Q: What chemical problem does this site pose for a nanobody?

A: The target, a bacterial AlpA family phage regulatory protein, presents helical leucines beside an exposed loop and several glutamates and arginines. A binder must cover greasy surface while satisfying the polar groups around it. Every structure and outcome here is computed, and no binding has been measured.

Q: The target sequence is: MRNRLLRSAVMDQRTPYKRERRRELEKLGLHPPRIMLSARCAVWLEQEVDRWQAALAAGCNESEVRELVGRMVAEREQGKTSA

The starting nanobody is: QVQLQESGGGLVQAGGSLTLSCAVSGLTSSINAIGWFRQAPGKEREFVAAIMIIFGITYYTDSVKGRFTISRDNAKNTVFLQMNSLKPEDTAVYYCAAPSASKRSTVRRLESYDYWGQGTQVTVSS

Co-folded model of the target and the binder:
């Protein structure tokens, strides 16, 4: 199980979405939310990105993806990573 | 209140190409995916391709991968299915379809779609 923090350059390679589009999807609740390490340093949790990519690959629709992302946020607030 | 209208079907020789269009109208803010399905005589309707609208991600059944391309016109509510290297077994009535906005589902399954067009005939001759 990986807990790596992914920088924007890695996100650009893993997805067809560039920085602006990722920001838009995050605002819509359709992308794992970034973690700001500093004012100019955004990272993403690899576990969350892996879960999100698997959902997209399986063809989960917008409603399913929004629920998945909502659970990610809830898990962060509770200090838990799953279930 | 979503309406779908296919166009672009016809008769084409094997190896040829054809582009189908799916015009989407009505309450389009509720549409998060468009799928293409096909039904040959005496057979069940089967999944061909789909696009998730906001993500721009596409999905294909194995038999059409590399030959068919689904795309969307961002300025219009129109989805296209570009069909290349057509084979006689591609002969069918082609339908575009959309799920309801609140339905949690996957884009490949017939049961995920609530709104359907009337269909357009594609006939591929040898």
């Amino acid at each position: 199980m990986r807990n790596r923090l992914l920088r924007s350059a890695v996100m650009d390679q893993r997805t067809p979405y560039k920085r602006e589009r990722r920001r838009e999807l995050e605002k819509l609740g359709l992308h794992p939310p970034r973690i700001m390490l500093s004012a100019r340093c955004a990272v993403w949790l690899e576990q969350e990105v892996d879960r999100w990519q698997a959902a997209l690959a399986a063809g989960c629709n917008e409603s399913e993806v929004r629920e998945l992302v909502g659970r990610m946020v809830a898990e962060r607030e509770q200090g838990k990573t799953s279930a | 209140q979503v309406q779908l209208q296919e166009s672009g079907g016809g008769l084409v020789q094997a190896g040829g190409s054809l582009t189908l269009s799916c015009a989407v109208s009505g309450l389009t803010s509720s549409i998060n995916a468009i799928g293409w399905f096909r039904q040959a005589p005496g057979k069940e309707r089967e999944f061909v391709a789909a696009i998730m609208i906001i993500f721009g991600i596409t999905y294909y059944t194995d038999s059409v991968k590399g030959r068919f391309t689904i795309s969307r016109d961002n300025a219009k509510n129109t989805v296209f299915l570009q069909m290349n290297s057509l084979k006689p077994e591609d002969t069918a009535v082609y339908y575009c379809a959309a799920p309801s906005a609140s339905k949690r589902s996957t884009v490949r399954r017939l049961e995920s779609y609530d709104y359907w067009g009337q269909g357009t005939q594609v006939t591929v001759s040898s």

Numbering is sequential along each chain. Replaced residues belong to the binder, and the partners they touch to the target. Each variant is built on the reference, the best design so far. What follows from Phe55 to Leu in CDR2 with Arg104 to Lys in CDR3?

A: Phe55 lies against Leu25, Leu30, Leu56 and Val65, its backbone bonded to Tyr17. Arg104 touches Ser63 and Glu67 and forms a salt bridge with Glu64. The pair is predicted to be beneficial and becomes the reference. Leu55 keeps Leu25 and Leu30, binder residues 52, 54 and 55 gain contact with Glu62, and Lys104 pairs with Glu67. The smaller leucine may let CDR2 settle against Glu62, though neither replacement is isolated.

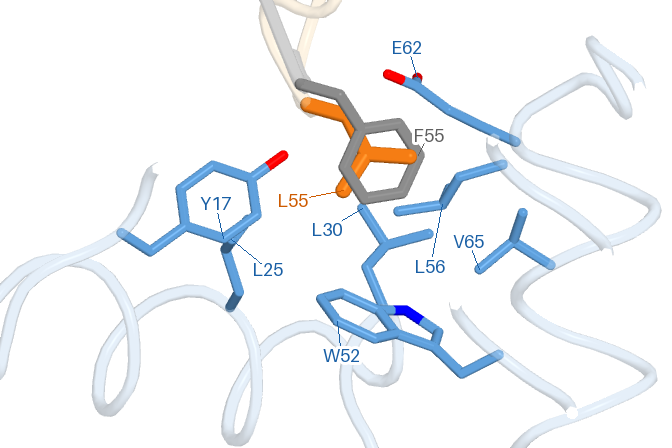
Phe55 to Leu near target Leu25, Leu30 and Glu62, with the old side chain gray, the new one orange and target residues blue. Dashes in these pictures mark polar contacts in a single prediction; a bond that most other predictions lack is treated as absent in the text.

Q: What about Met52 to Ser?

A: This CDR2 methionine rests on Glu62. The variant ranks far lower. Serine makes no lasting contact, and the binder's Ile54 and Leu55 lose Leu30 and Leu25 respectively, despite gains elsewhere. A larger side chain probably helps seat the loop.

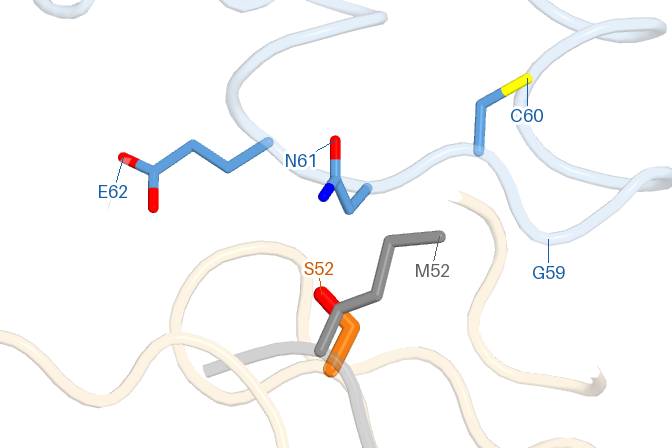
Met52 to Ser beside target Asn61 and Glu62.

Q: And Asn32 to Asp, Leu55 to Phe, Ile57 to Gly and Ser105 to Val?

A: Asn32, in CDR1, meets Glu62 and Ser63; Leu55 covers Leu25 and Leu30; Ile57 touches Leu56; Ser105 hydrogen-bonds to Asn61. The predicted effect is strongly negative, and no reliable complex emerges. Aspartate could repel Glu62 and glycine would remove packing, but the causes cannot be separated.

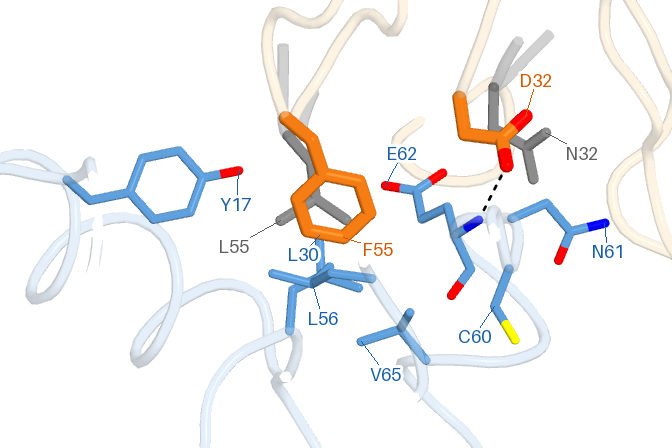
Leu55 to Phe and Asn32 to Asp near target Leu30, Asn61 and Glu62.

Q: Suppose Met52 to Ser comes with Leu55 to Ile, Ser105 to Ala and Thr106 to Ser?

A: The original residues touch Glu62, the leucine patch, Asn61 and Gly59, respectively. This variant is far inferior by the score. Ser52 hydrogen-bonds to Glu62, but Ile55 exchanges Leu25 for Leu56 and Val65, Ala105 keeps only a backbone bond to Asn61, and Ser106 merely grazes the target. Ser52, already costly alone, may account for much of the decline.

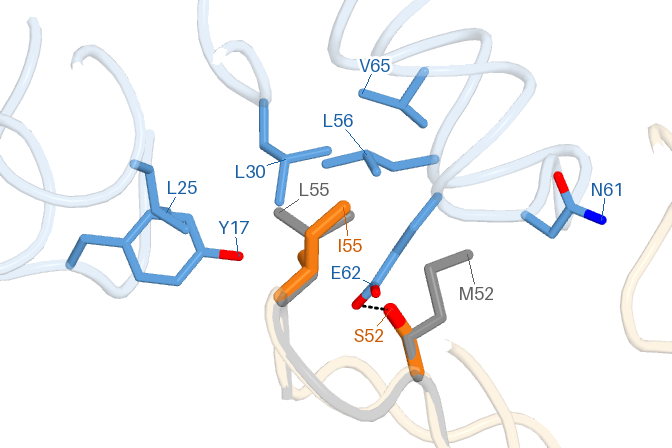
Leu55 to Ile and Met52 to Ser near target Leu25, Leu56 and Glu62.

Q: How does Lys103 to Arg fare?

A: Lys103, in CDR3, bonds to Asn61 through its backbone. The replacement is predicted to be neutral, so lysine stays. Arginine makes the same bond, as expected for a main-chain contact.

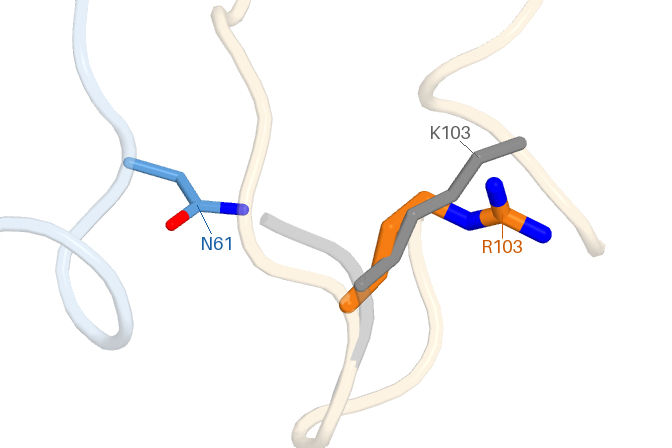
Lys103 to Arg beside target Asn61.

Q: What of Met52 to Leu, Leu55 to Pro, Lys104 to Gly and Thr106 to Pro?

A: Met52 meets Glu62, Leu55 bonds to Tyr17 and Glu62, Lys104 pairs with Glu67, and Thr106 touches Gly59. The combination is predicted to be severely deleterious, with no dependable placement. Proline lacks an amide hydrogen and restricts the backbone, so it could disrupt either loop.

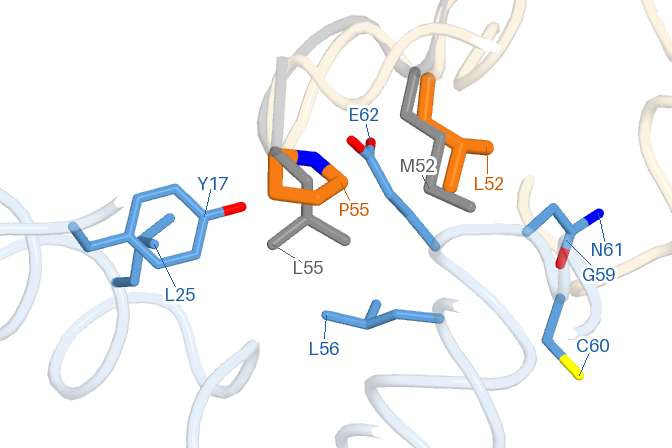
Leu55 to Pro and Met52 to Leu, overlaid on the reference pose near target Tyr17 and Glu62.

Q: And Met52 to Leu, Ile54 to Arg, Lys104 to Arg and Ser105 to Gly?

A: Ile54 packs against Leu30 and Glu62, its backbone bonded to Arg21 and Glu62. Met52 touches Glu62, Lys104 pairs with Glu67, and Ser105 bonds to Asn61. The variant ranks far higher, and all four replacements enter the reference. Leu52 retains Glu62, and Arg104 retains Glu67. Arg54 adds a salt bridge to Glu62, though close to the positive Arg66. Gly105 bonds through its backbone to Asn61 and Glu64, and the binder's Val107 gains Asn61. Glycine may let CDR3 fit more closely, but the credit cannot be divided.

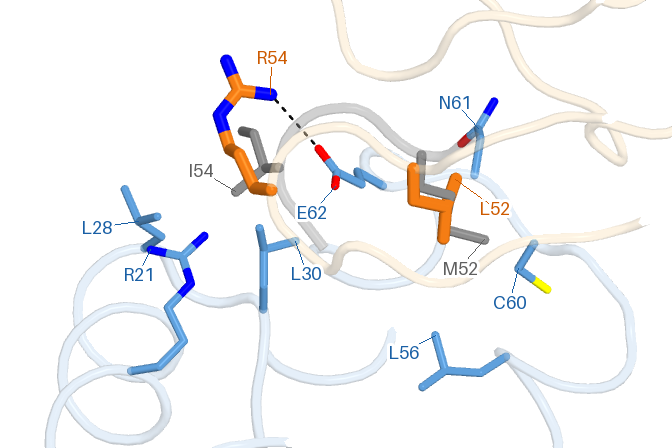
Ile54 to Arg and Met52 to Leu near target Arg21, Leu30 and Glu62.

Q: What happens with Leu55 to Asp, Tyr59 to Val, Gly105 to Ala and Thr106 to Ala?

A: Leu55 now contacts Tyr17, Leu25, Leu30, Glu62 and Val65. The binder's Tyr59 lies on Leu56 and Gly59, bonding to the Leu56 backbone. Gly105 holds Asn61 and Glu64, and Thr106 bonds to the Gly59 backbone. The predicted effect is sharply negative, leaving the binding mode uncertain. Burying a carboxylate among leucines beside Glu62 is one plausible cause.

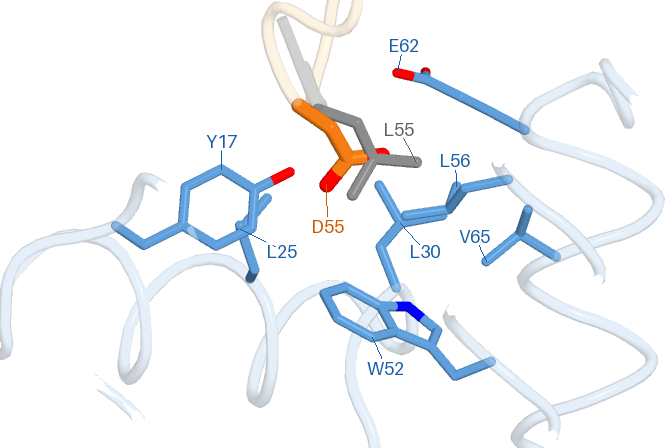
Leu55 to Asp, overlaid on the reference pose near target Leu25, Leu30 and Glu62.

Q: How about Leu52 to Thr, Ile57 to Met, Tyr59 to Asp and Gly105 to Asn?

A: Leu52 rests on Glu62, Ile57 and Tyr59 share Leu56, and Gly105 bonds to Asn61 and Glu64. The result is greatly inferior by the score, without a trustworthy pose. Aspartate probably cannot replace tyrosine's reach and broad ring, although the other replacements may contribute.

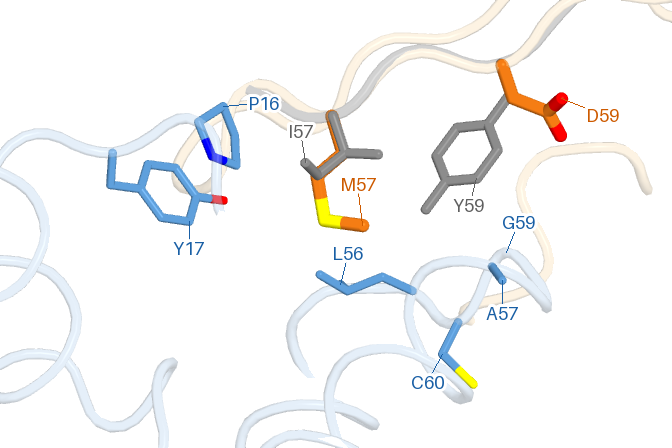
Ile57 to Met and Tyr59 to Asp, overlaid on the reference pose near target Leu56 and Gly59.

Q: What does Arg104 to Ser do?

A: Arg104 leans on Glu64 and forms a salt bridge with Glu67. The ranking is essentially unchanged, and arginine stays. Serine still touches Glu64 and hydrogen-bonds to Glu67, suggesting that the charge pair is dispensable.

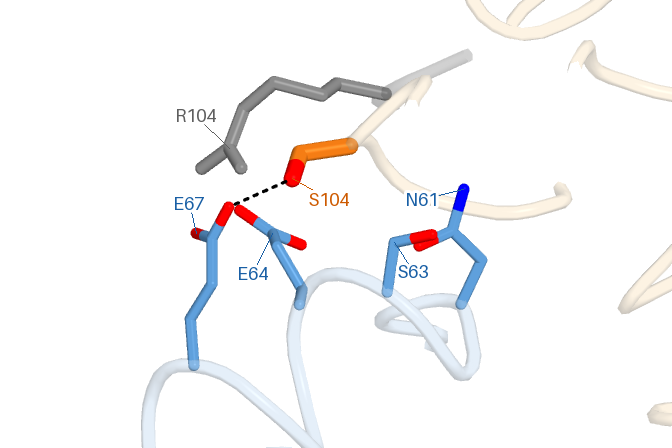
Arg104 to Ser beside target Glu64 and Glu67.

Q: And Gly105 to Trp?

A: The glycine backbone bonds to Asn61 and Glu64. This single replacement is predicted to be highly deleterious, and the binder has no convincing position. An indole ring probably cannot fit where the main chain approaches the target so closely.

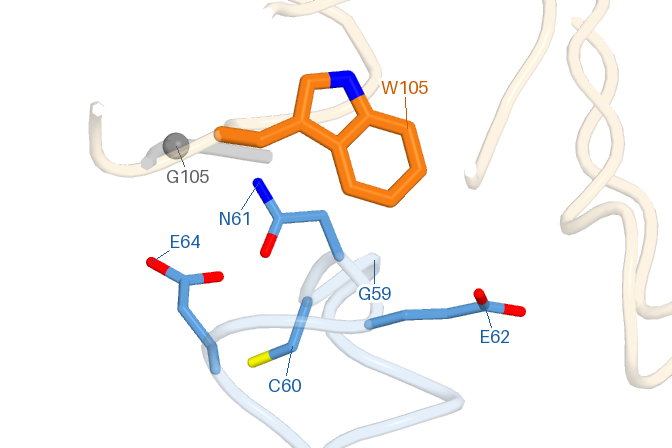
Gly105 to Trp, overlaid on the reference pose near target Asn61 and Glu64.

Q: What about Val107 to Ala?

A: Val107, in CDR3, shares a main-chain hydrogen bond with Gly59 and packs against Gly59 and Asn61. The variant ranks lower. Alanine preserves the bond but loses both packing contacts, so valine's extra methyl groups appear useful.

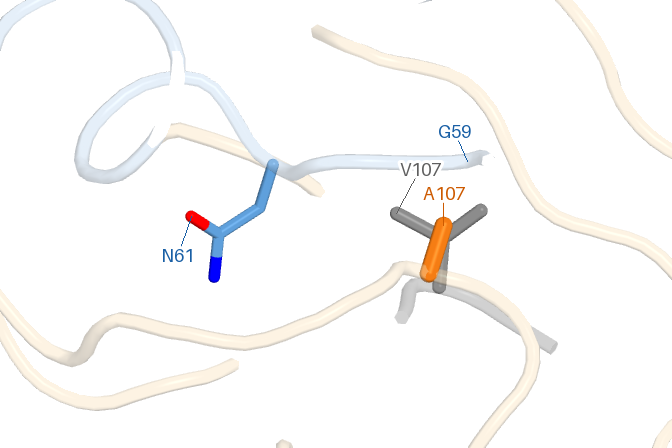
Val107 to Ala beside target Gly59 and Asn61.

Q: Take Asn32 to Lys, Ile53 to Val, Tyr59 to Trp and Lys103 to Arg. What results?

A: Asn32 meets Glu62 and Ser63, Tyr59 bonds to Leu56, and the backbones of Ile53 and Lys103 hold Glu62 and Asn61. The set ranks much lower, with no well-defined complex. Arg103 is neutral alone in an earlier reference, which points toward the others. Tryptophan, for instance, is bulkier than tyrosine and lacks its hydroxyl.

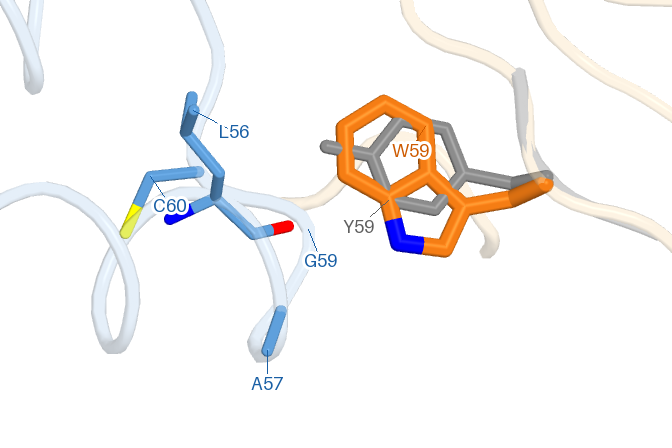
Tyr59 to Trp, overlaid on the reference pose near target Leu56 and Gly59.

Q: And Arg54 to Val with Arg104 to Thr?

A: These arginines form salt bridges with Glu62 and Glu67, respectively, and Arg54 lies near Arg66. The pair is predicted to be neutral and is not carried forward. Val54 preserves the backbone bonds and Leu30 contact, Thr104 touches Ser63, Glu64 and Glu67, and the binder's Leu55 loses Val65. Neither bridge seems essential; relief from Arg66 may offset their loss.

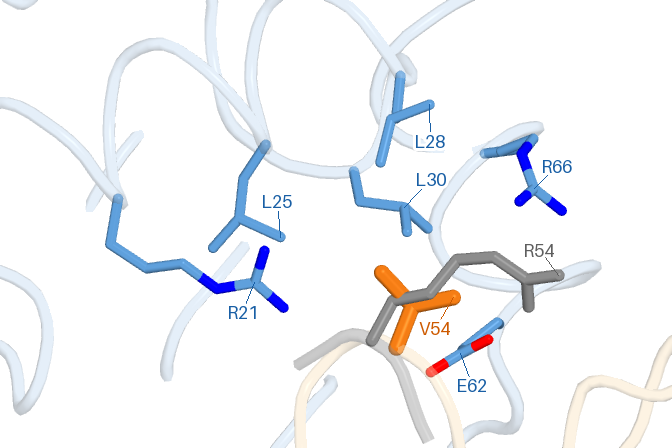
Arg54 to Val near target Leu30, Glu62 and Arg66.

Q: What comes of Leu52 to His, Arg104 to Ala, Gly105 to Leu and Thr106 to Ala?

A: Leu52 touches Glu62, while the three CDR3 residues engage Glu67, Glu64, Asn61 and Gly59. The predicted effect is heavily negative, and the arrangement of the chains is unresolved. Leucine at 105 may crowd the interface as tryptophan seems to, though it is not isolated.

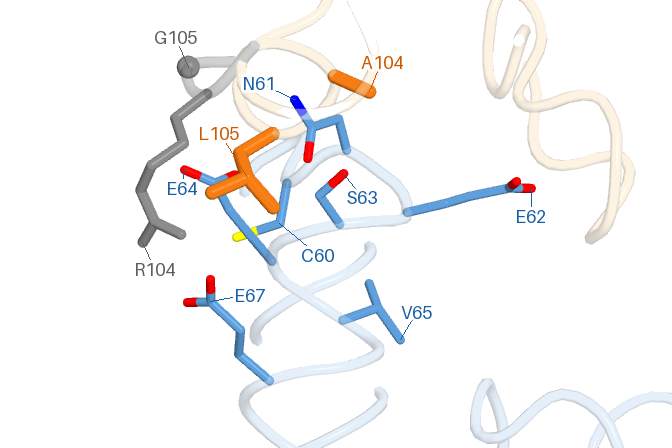
Gly105 to Leu and Arg104 to Ala, overlaid on the reference pose near target Asn61, Glu64 and Glu67.

Q: How do Leu55 to Asn and Arg104 to Gly fare?

A: Leu55 occupies the hydrophobic patch, and Arg104 pairs with Glu67. The variant is markedly inferior by the score and lacks a credible pose. Since position 104 tolerates serine, a polar amide among the target's leucines is the likelier cause, although glycine could also loosen CDR3.

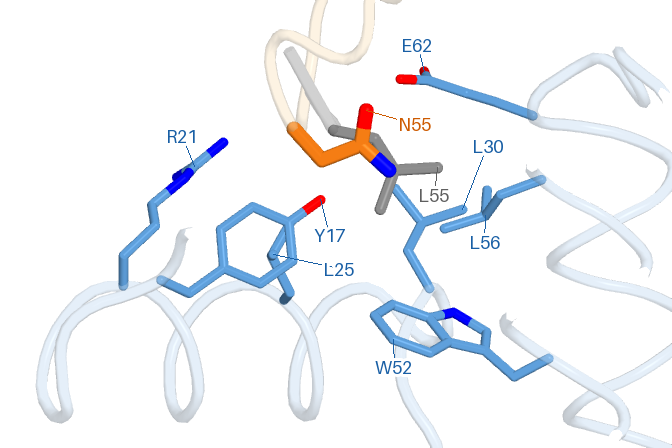
Leu55 to Asn, overlaid on the reference pose near target Tyr17, Leu25 and Leu30.

Q: And Arg54 to Tyr, Leu55 to Asn, Tyr59 to Ser and Thr106 to Val?

A: Arg54 pairs with Glu62, Leu55 covers the patch, and Tyr59 and Thr106 bond to the backbones of Leu56 and Gly59. This ranks far lower, with no reliable docking. Asn55 recurs, while Ser59 gives up a ring and Val106 a hydroxyl; any of these could matter.

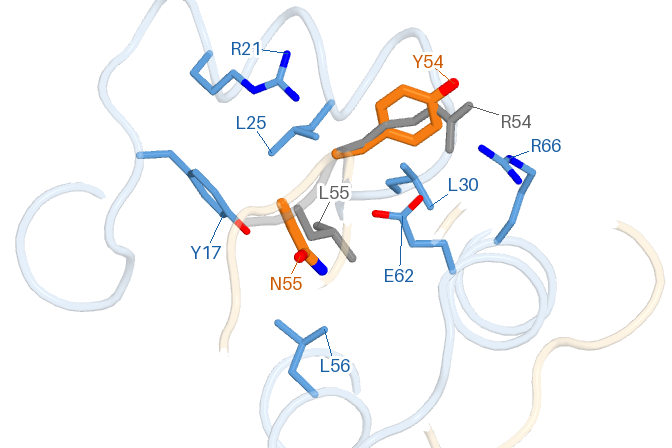
Arg54 to Tyr and Leu55 to Asn, overlaid on the reference pose near target Leu25, Leu30 and Glu62.

Q: What about Arg54 to His?

A: Arg54 touches Leu30 and pairs with Glu62, close to Arg66. Histidine is superior by the score and joins the reference. It retains the backbone bonds and Leu30, hydrogen-bonds to Glu62, and adds Leu28. The largely uncharged ring probably avoids repulsion from Arg66 while offering packing and a polar contact that valine lacks.

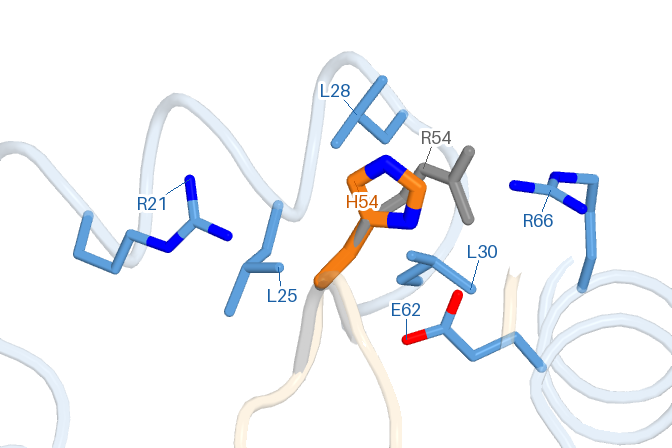
Arg54 to His near target Leu28, Leu30, Glu62 and Arg66.

Q: And His54 to Ile, Arg104 to Gly, Gly105 to Ser and Thr106 to Asn?

A: His54 engages Leu28, Leu30 and Glu62; Arg104 now pairs with Glu64, near Arg71; Gly105 bonds to Asn61 and Glu64; Thr106 touches Gly59. The variant is predicted to be strongly deleterious. Ile54 loses Leu28 and the side-chain bond to Glu62, Gly104 makes only glancing contact, and Ser105 loses Glu64. New bonds from the binder's Asn106 and Arg108 to the Ala58 backbone apparently do not compensate.

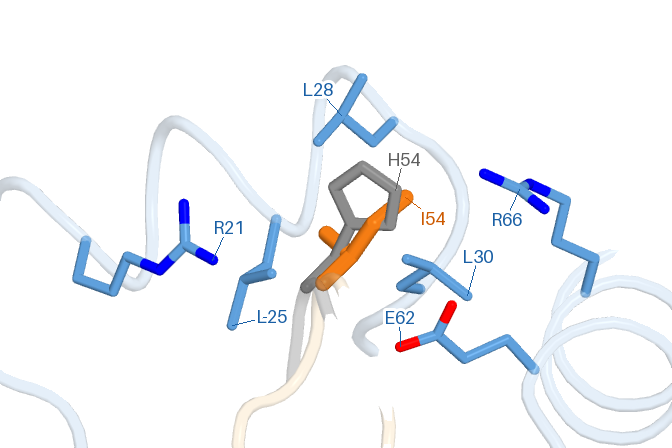
His54 to Ile near target Leu28, Leu30 and Glu62.

Q: Which design is best overall?

A: The Arg54 to His variant, which ranks far higher than the start and has a confidently predicted interface. Its net replacements are Met52 to Leu, Ile54 to His, Phe55 to Leu and Ser105 to Gly.

Its sequence is: QVQLQESGGGLVQAGGSLTLSCAVSGLTSSINAIGWFRQAPGKEREFVAAILIHLGITYYTDSVKGRFTISRDNAKNTVFLQMNSLKPEDTAVYYCAAPSASKRGTVRRLESYDYWGQGTQVTVSS

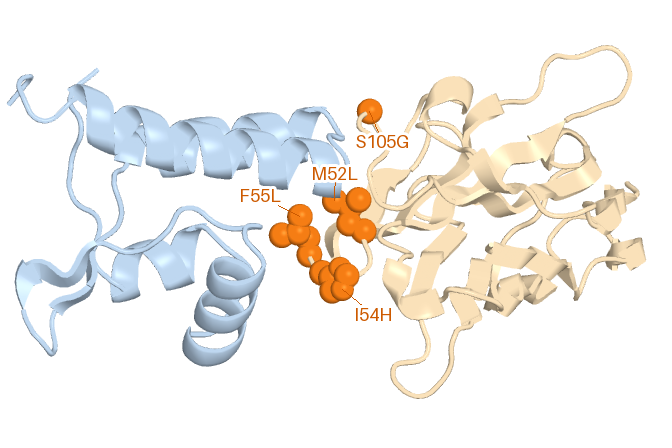
The final complex, with the target pale blue, the binder pale orange and side chains that differ from the start as orange spheres.

Q: What does this target want from a binder?

A: The predictions favor two loops rich in backbone hydrogen bonds. In CDR2, they favor leucine at 55 against the target's Leu25, Leu30 and Val65, histidine at 54 between its leucines and Glu62, and a substantial nonpolar side chain at 52. The binder's Ile57 and Tyr59 cover Leu56, though neither is varied alone. In CDR3, they favor glycine at 105 and valine at 107, following the target's loop from Gly59 to Asn61. Position 103 accepts lysine or arginine, and 104 needs no positive charge.

They argue against serine at 52, bulk at 105 and trimming 107 to alanine. On evidence from combined replacements only, they also disfavor polar residues or proline at 55, glycine at 104 and loss of the binder's Tyr59.